# Minibinder design against bacterial peptide deformylase

Target, bacterial peptide deformylase: MLKICTYPDSILTTPAKDVQFPLDSDTSQLINDMWEVVKANGVGLAAPQVGVSKKICIVNLSSTEKGKEAKDILLINPRITFSSQIQHEMVEGCLSFPKEYYKIIRPANITVEYQDQNNRSKKLNASKWLSRVIQHEIDHLNGQIFINKGGLKIDPNQVNTNDIVD

Starting minibinder: SLTDEQIEEIFEMMIEFADEEMGDDVNQVLFEVEFDDGGKIKEVFIFANSDDDEDYEALEEFYEELVEEFQ

Here is the predicted structure of the unmutated complex.
């Protein structure tokens, strides 16, 4: 089982490397191991958080009770190509910063270009909570940590659980 | 035959539609495009974490209306 790297581990502030295709067996195994970690611990996970400097992140979406499949998202070499001028303030947490929460302003809506595990090109548009999770995970891939995003550190007892990212 | 710019404009309008018409508990809304080897749109995927089937139908109907306006 992969272990979570915590601040101040330098891998968290190191920009990750692009992934080459086709994936080698080590990278395919990493992705499988990352899914095990995120399903046990959270909503999103980036490879630097498990000690691997590769541009891979995953988002574990909630399933709907109405029979819609949960859509888990694997983003390889993701790049934000559009960020809205409209911004939202949300509370974020992070597995690499235990018990720390920050209120952070970021773009409300984003467009992301990325590849899946088979090198198929994809583009997504996201808003609200999903947009925030994806922005948080892509920051990890660029060596950017959420404590440096200009936000206000908040008391864990004042956190609105409905707005927590991670 | 939508262009990349047209699909992006459609998805922006779709996000605004979802924000206006759906409750605050619908906070996972995804519009995804898969491209073929030639860079053309192969598949579009629409998802929302709604408990209401009518929300899904509204998203798909609105998408179809917007596509027709670009023809």
């Amino acid at each position: 089982m992969l272990k979570i790297c915590t601040y101040p581990d330098s891998i968290l502030t190191t920009p990750a490397k692009d992934v080459q295709f086709p994936l080698d067996s080590d990278t395919s195994q990493l992705i499988n191991d990352m899914w095990e970690v995120v399903k046990a611990n959270g909503v999103g996970l980036a490879a630097p958080q498990v000690g691997v400097s590769k541009k891979i992140c995953i988002v574990n979406l909630s399933s709907t009770e109405k029979g819609k499949e949960a859509k888990d998202i694997l983003l390889i070499n993701p790049r934000i190509t559009f960020s809205s001028q409209i911004q939202h303030e949300m509370v974020e947490g992070c597995l690499s910063f235990p018990k720390e929460y920050y209120k952070i302003i970021r773009p409300a809506n984003i467009t992301v270009e990325y590849q899946d595990q088979n090198n198929r090109s994809k583009k997504l548009n996201a808003s609200k909570w999903l947009s925030r999770v994806i922005q948080h995970e892509i920051d990890h891939l660029n060596g950017q940590i959420f404590i440096n995003k200009g936000g206000l550190k908040i008391d864990p007892n004042q956190v609105n659980t409905n707005d927590i990212v991670d | 035959s939508l262009t990349d710019e047209q699909i992006e404009e459609i998805f922006e309008m779709m996000i605004e539609f979802a924000d206006e018409e759906m409750g605050d508990d619908v906070n996972q809304v995804l519009f995804e495009v898969e491209f073929d080897d030639g860079g053309k749109i192969k598949e579009v995927f629409i998802f929302a974490n709604s408990d209401d089937d009518e929300d899904y139908e509204a998203l798909e109907e609105f998408y179809e209306e917007l596509v027709e306006e670009f023809q």

All structures and binding effects here are model predictions, and experiments might show something different.

## Helix 1 and the neighbouring strand

In step 1, the computational screen predicts that Glu8Asp + Val33Thr strengthens binding. In the binder's helix 1, Glu8 hydrogen-bonds to target Thr111, whereas the shorter Asp8 forms a salt bridge with target Lys123 and a hydrogen bond to Asn125. Binder Asp4 also engages that lysine. In strand 1, Thr33 keeps valine's backbone pairing with it. The new charge pairs plausibly explain the gain, though neither edit is tested alone. Both enter the working design.

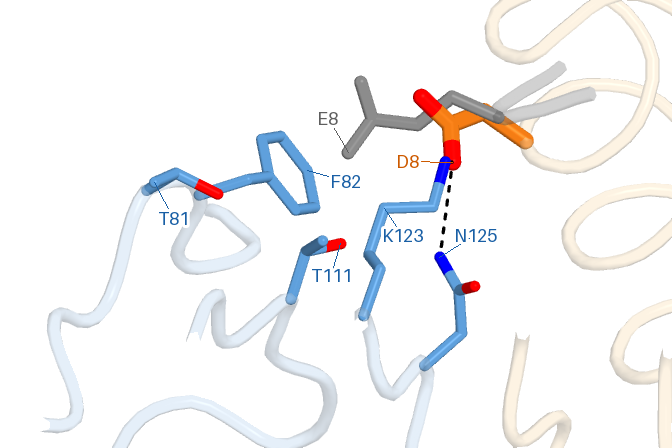
Glu8Asp near target Thr111, Lys123 and Asn125, with the old side chain gray, the new one orange and target residues blue. In every panel, a dashed line is a polar contact in that particular model; a bond that most other predictions lack is treated as absent in the text.

Should Glu12Ala + Ile15Val be made, as in step 2, predicted recognition of the target stays about the same. Both helix positions are peripheral. Glu12 only grazes target Phe82, and alanine has no lasting contact, while Val15 rests against target Ser127, which isoleucine merely brushes. The working design is unchanged.

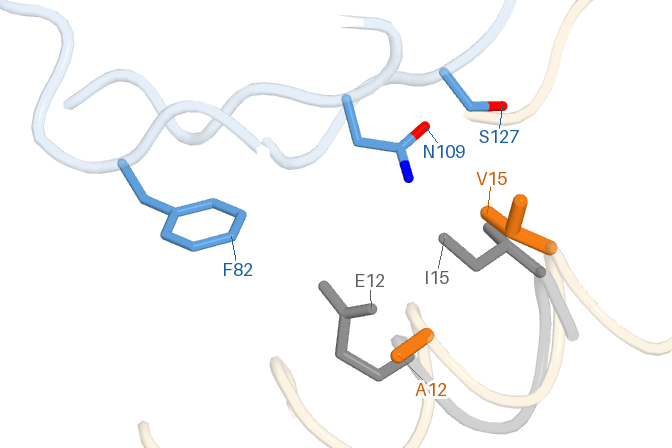
Glu12Ala and Ile15Val with target Phe82, Asn109 and Ser127.

Step 3, Phe11Lys + Ile15Val, probably gives a much worse binder, and the model cannot place it reliably on the target. Binder Phe11 had covered target Asn125, Ala126 and Ser127. Since Val15 was tolerated in step 2, suspicion falls on replacing that broad ring with a flexible, charged chain. The pair is dropped.

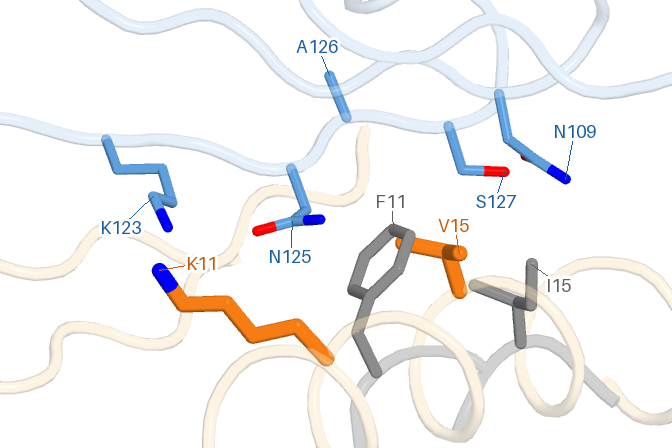
Phe11Lys and Ile15Val beside target Asn109, Asn125, Ala126 and Ser127.

## Along strand 1

For step 4, Val29Ala + Phe47Gln is predicted to weaken binding greatly, leaving no dependable docked structure. Binder Val29 pairs through its backbone with target Ser127, and Phe47, in strand 2, lies against target Leu61. Alanine favors strands less than valine does, and glutamine gives up a hydrophobic face. Either could matter, and neither is kept.

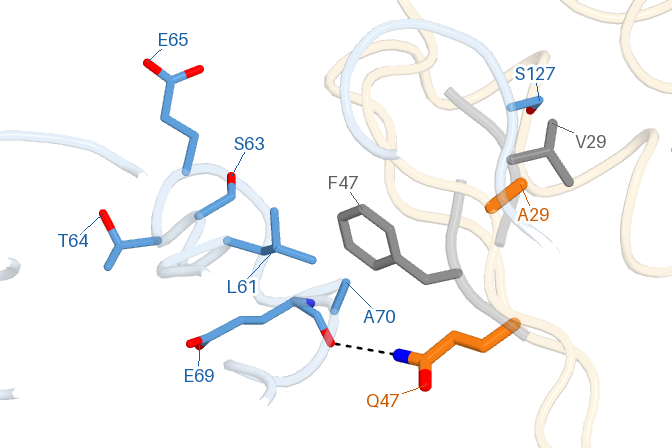
Val29Ala and Phe47Gln with target Leu61, Glu69 and Ser127.

With Val26Phe + Val29Asp in step 5, recognition is expected to deteriorate sharply, and the binding mode becomes uncertain. Both valines had made backbone hydrogen bonds, Val26 from its loop to target Lys128 and Val29 to Ser127. Aspartate is a poor strand former and may disturb the pairing, although the bulky Phe26 could also contribute. Both edits are discarded.

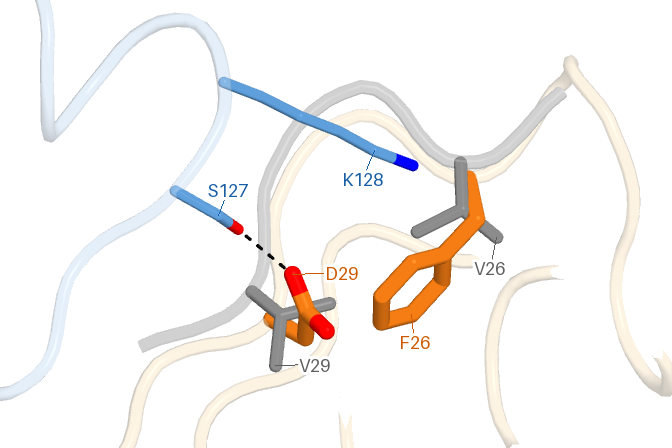
Val26Phe and Val29Asp next to target Ser127 and Lys128.

Step 6, Glu32Leu + Glu34Thr, likely makes a far poorer binder, again without a trustworthy model of the complex. Binder Glu32 had formed salt bridges with target Lys71 and Lys122 and a hydrogen bond to Tyr114, while Glu34 leaned on Lys122. Removing both acids from this positive patch may be the problem. The pair is set aside.

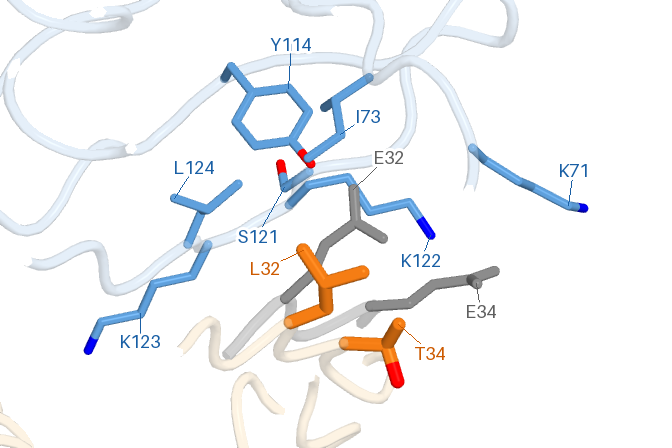
Glu32Leu and Glu34Thr facing target Lys71, Tyr114 and Lys122.

In step 7, the screen predicts that Leu30His + Glu32Met leaves binding about level. His30 retains leucine's packing on target Leu124 and Leu130 and adds Ala126. Met32 gives up the glutamate's polar bonds for light contact, and binder Val26 and Val29 each lose a backbone hydrogen bond. Glu32 thus appears replaceable, at least in this combination, but the working design stands.

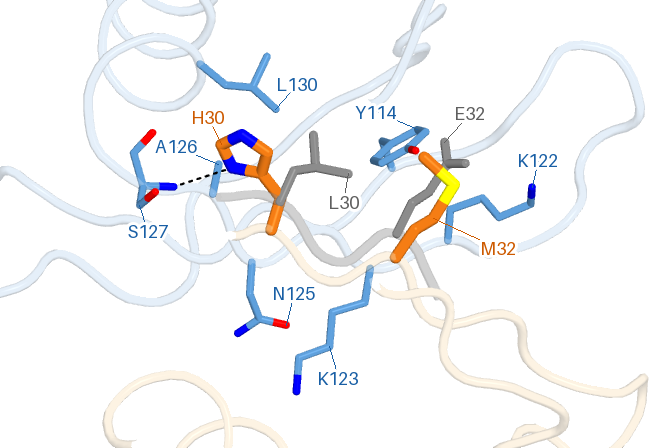
Leu30His and Glu32Met with target Tyr114, Lys122, Ala126 and Leu130.

Should Glu32Tyr + Glu57Leu be made in step 8, predicted recognition falls steeply, and no reliable placement emerges. Glu57, in the binder's helix 2, had no stable target contact. Because methionine was tolerated at 32, the lost salt bridges seem an incomplete explanation. The rigid ring may fit badly, or Leu57 may affect the binder's fold. Neither is retained.

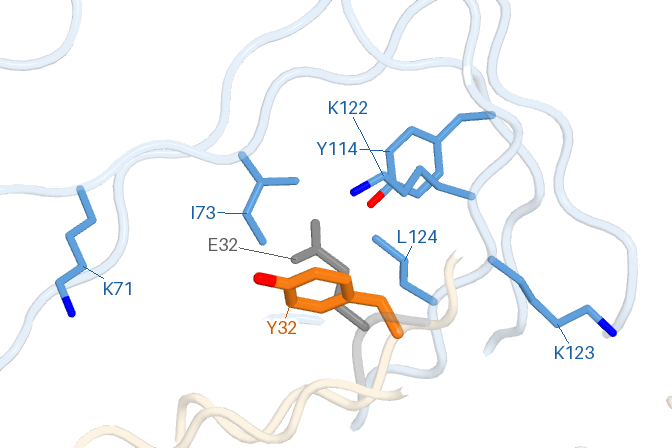
Glu32Tyr among target Lys71, Ile73, Tyr114 and Lys122.

## The face formed by strands 1 and 2

Step 9, Glu32Ile + Phe45Glu, probably yields a better binder. Ile32 exchanges the glutamate's polar bonds for packing on target Ile73. In strand 2, Glu45 forms a salt bridge with target Lys71, where phenylalanine had only packed. Binder Phe47 now lies against that lysine, and Glu34 gains a salt bridge with target Lys122. The edits look complementary, as both lysines keep an acidic partner while a hydrophobic contact is added. They join the working design together.

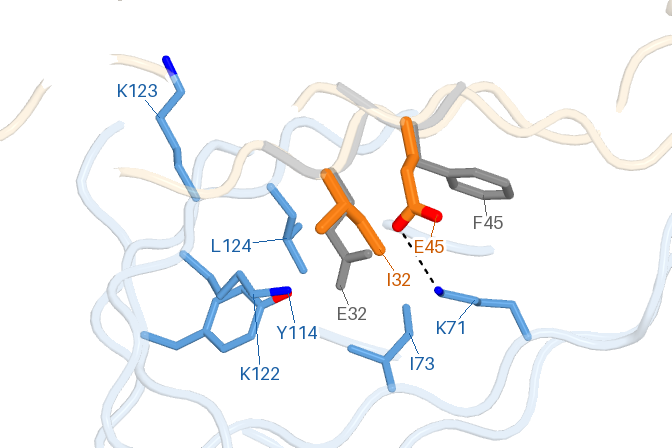
Glu32Ile and Phe45Glu around target Lys71, Ile73 and Lys122.

In step 10, Leu30Ile + Phe47Ile is predicted to make little difference to binding. Ile30 still meets target Leu124 and Leu130, though not Ala126, and Ile47 takes over the ring's packing on target Lys71. A sizeable aliphatic side chain seems adequate at 47. The working design stays as it is.

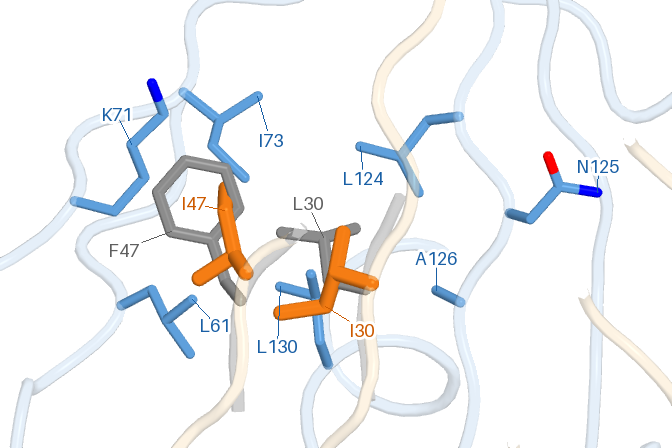
Leu30Ile and Phe47Ile with target Lys71, Leu124, Ala126 and Leu130.

With Phe35Leu + Glu45Met in step 11, recognition is expected to suffer badly. Leu35 keeps the backbone pairing with target Ser121 but loses the ring's packing there and on Lys123. Met45 cannot form the salt bridge to target Lys71. New hydrogen bonds from binder Tyr56 to target Thr64 apparently do not compensate, and the pair is rejected.

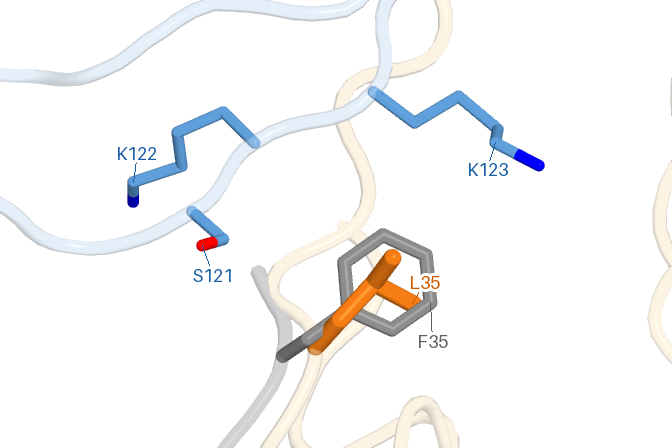
Phe35Leu beside target Ser121, Lys122 and Lys123.

Step 12, Val29Ile + Leu30Ile, is probably a neutral change. Ile29, branched at the beta carbon like valine, preserves the hydrogen bonds to target Ser127, consistent with a need for a good strand former. Ile30 keeps target Leu130 and trades Leu124 and Ala126 for Leu61. Neither edit is carried forward.

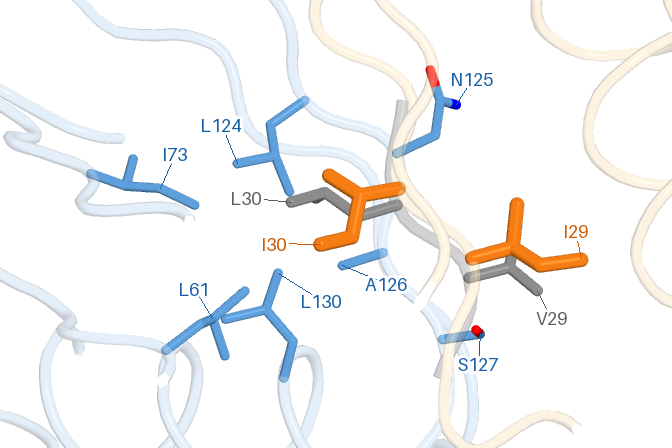
Val29Ile and Leu30Ile near target Leu61, Leu124, Ser127 and Leu130.

For step 13, the screen predicts that Val29Tyr + Glu45Ala weakens binding substantially. Tyr29 lies against target Ser127 and Lys128 but loses valine's backbone hydrogen bonds. Ala45 no longer reaches target Lys71, and binder Glu34 loses its salt bridge to Lys122. Strand pairing and charge pairing suffer together, so their effects cannot be separated. Both edits are dropped.

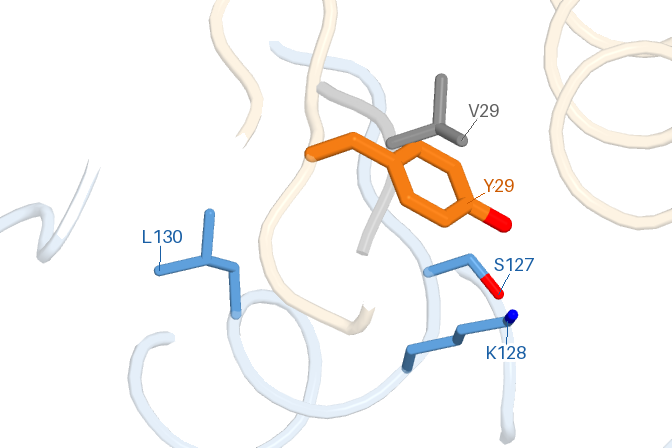
Val29Tyr with target Ser127, Lys128 and Leu130.

Should Glu34Gln + Asn49Ser be made in step 14, modelled recognition continues essentially unaltered. Gln34 still rests on target Lys122 without the salt bridge, suggesting that this charge pair is dispensable. In strand 2, asparagine and serine at 49 both just skim the target loop around Thr64. The working design is unchanged.

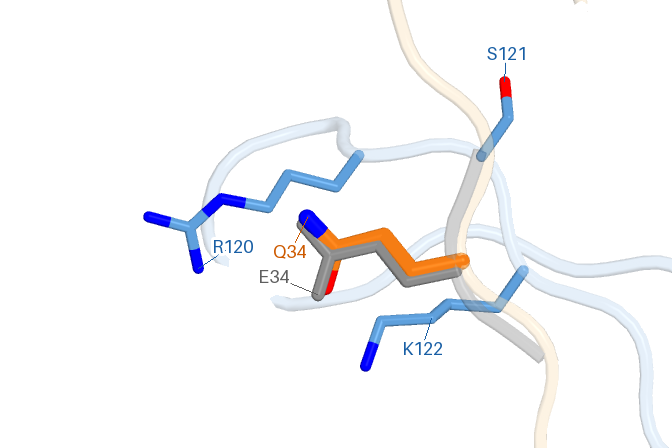
Glu34Gln next to target Arg120, Ser121 and Lys122.

Step 15, Ile7Gln + Phe47Gln, likely produces a much weaker binder. The contacts do not explain it: helix position 7 remains marginal to target Lys123 and Asn125, Gln47 still packs on Lys71, and binder Asp53 even gains a salt bridge to target Lys68. Gln47 also featured in step 4's predicted drop, hinting that polarity is unwelcome there. The pair is discarded.

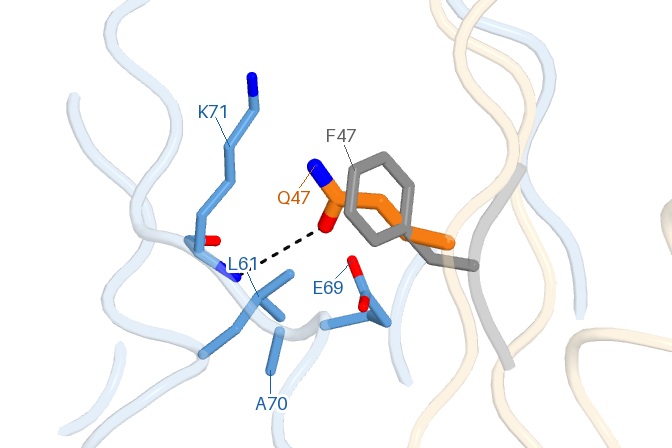
Phe47Gln near target Leu61, Glu69 and Lys71.

In step 16, Ile32Thr + Phe47Val is predicted to weaken binding. Thr32 loses isoleucine's packing on target Ile73, and Val47 loses target Lys71, only grazing Leu61. Both side chains remain suited to a strand but seem too small to reach their partners. Neither is adopted.

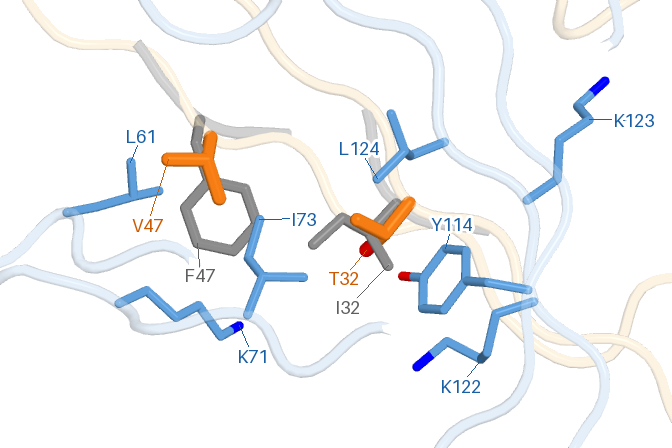
Ile32Thr and Phe47Val with target Leu61, Lys71 and Ile73.

## Helix 1, strand 1 and the connecting loop

With Asp4Glu + Thr33Leu in step 17, predicted recognition deteriorates markedly. Binder Asp4 had held target Lys123 by a salt bridge and a hydrogen bond involving backbone. The longer Glu4 loses both and sits near target Glu113, a likely repulsion. Leu33 keeps the backbone pairing with Lys123, though binder Phe47 loses its contact with Lys71. The pair is dropped.

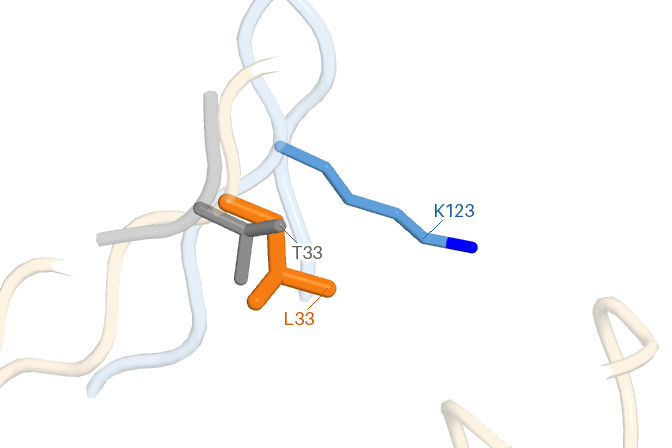
Thr33Leu beside target Lys123.

Step 18, Phe11Trp + Ile32Ser, probably gives a far worse binder. Despite its size, Trp11 packs only on target Asn125, losing Ala126 and Ser127. Ser32 falls short of target Ile73, as threonine did, and binder Glu34 loses its salt bridge to Lys122. Reduced packing at both sites is a plausible cause, and neither edit is kept.

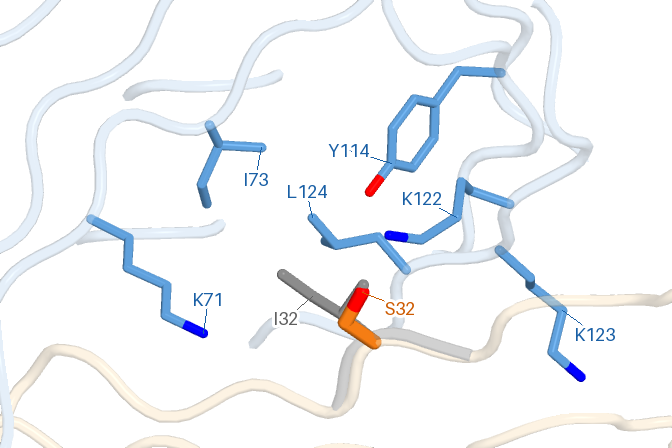
Ile32Ser among target Lys71, Ile73, Tyr114 and Leu124.

In step 19, the screen predicts that Asn27Val + Gln28Ser strengthens binding. In the binder's loop, Val27 gives up asparagine's backbone pairing with target Trp129. Ser28, at the start of strand 1, hydrogen-bonds to the Trp129 backbone instead and keeps glutamine's packing on target Leu130. The short hydroxyl side chain may anchor this end better, but the contacts show an exchange more than a clear gain. Both edits enter the working design.

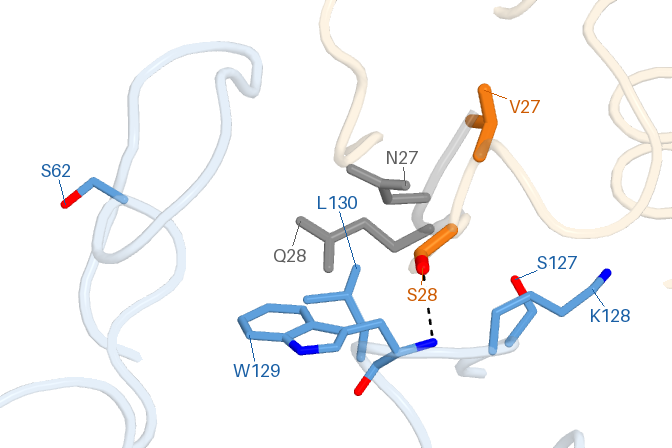
Asn27Val and Gln28Ser with target Lys128, Trp129 and Leu130.

## What the target asks of a binder

The best design combines Glu8Asp + Asn27Val + Gln28Ser + Glu32Ile + Val33Thr + Phe45Glu. It is predicted to bind far better than the starting design, with a confidently modelled interface.

Final minibinder: SLTDEQIDEIFEMMIEFADEEMGDDVVSVLFITEFDDGGKIKEVEIFANSDDDEDYEALEEFYEELVEEFQ

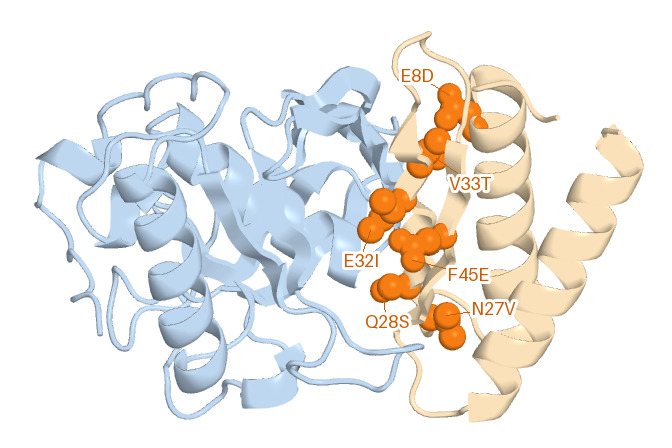
The final complex, with the target pale blue, the binder pale orange and side chains that differ from the start as orange spheres.

The predictions favor a binder strand whose positions 29, 31, 33 and 35 pair through the backbone with target Ser127, Asn125, Lys123 and Ser121. Valine or isoleucine suits 29, threonine serves at 33, and Ser28 ties the strand's end to target Trp129.

Around this strand, they favor phenylalanine at binder positions 11 and 35, isoleucine at 32 against target Ile73, and phenylalanine or isoleucine at 47 against target Lys71. Hydrophobicity alone does not appear sufficient at 32, given the poor prediction for the leucine variant. Binder position 30 is more forgiving, accepting leucine, isoleucine or histidine, and positions 12, 15 and 49 tolerate the smaller residues tried.

The modelled interface also matches binder acids to target lysines: Asp4 and Asp8 to Lys123, Glu45 to Lys71, and Asp19 and Asp25 to Lys128. Binder Glu34 meets target Arg120 and Lys122, though glutamine appears an acceptable substitute.

Every edit was tested with a partner, so the cautions are inferences. The predictions disfavor alanine, aspartate or tyrosine at binder position 29, small polar residues or tyrosine at 32, glutamine or valine at 47, and lysine or tryptophan at 11. They also argue against shrinking Phe35, lengthening Asp4, or removing the acid at 45 once isoleucine occupies 32.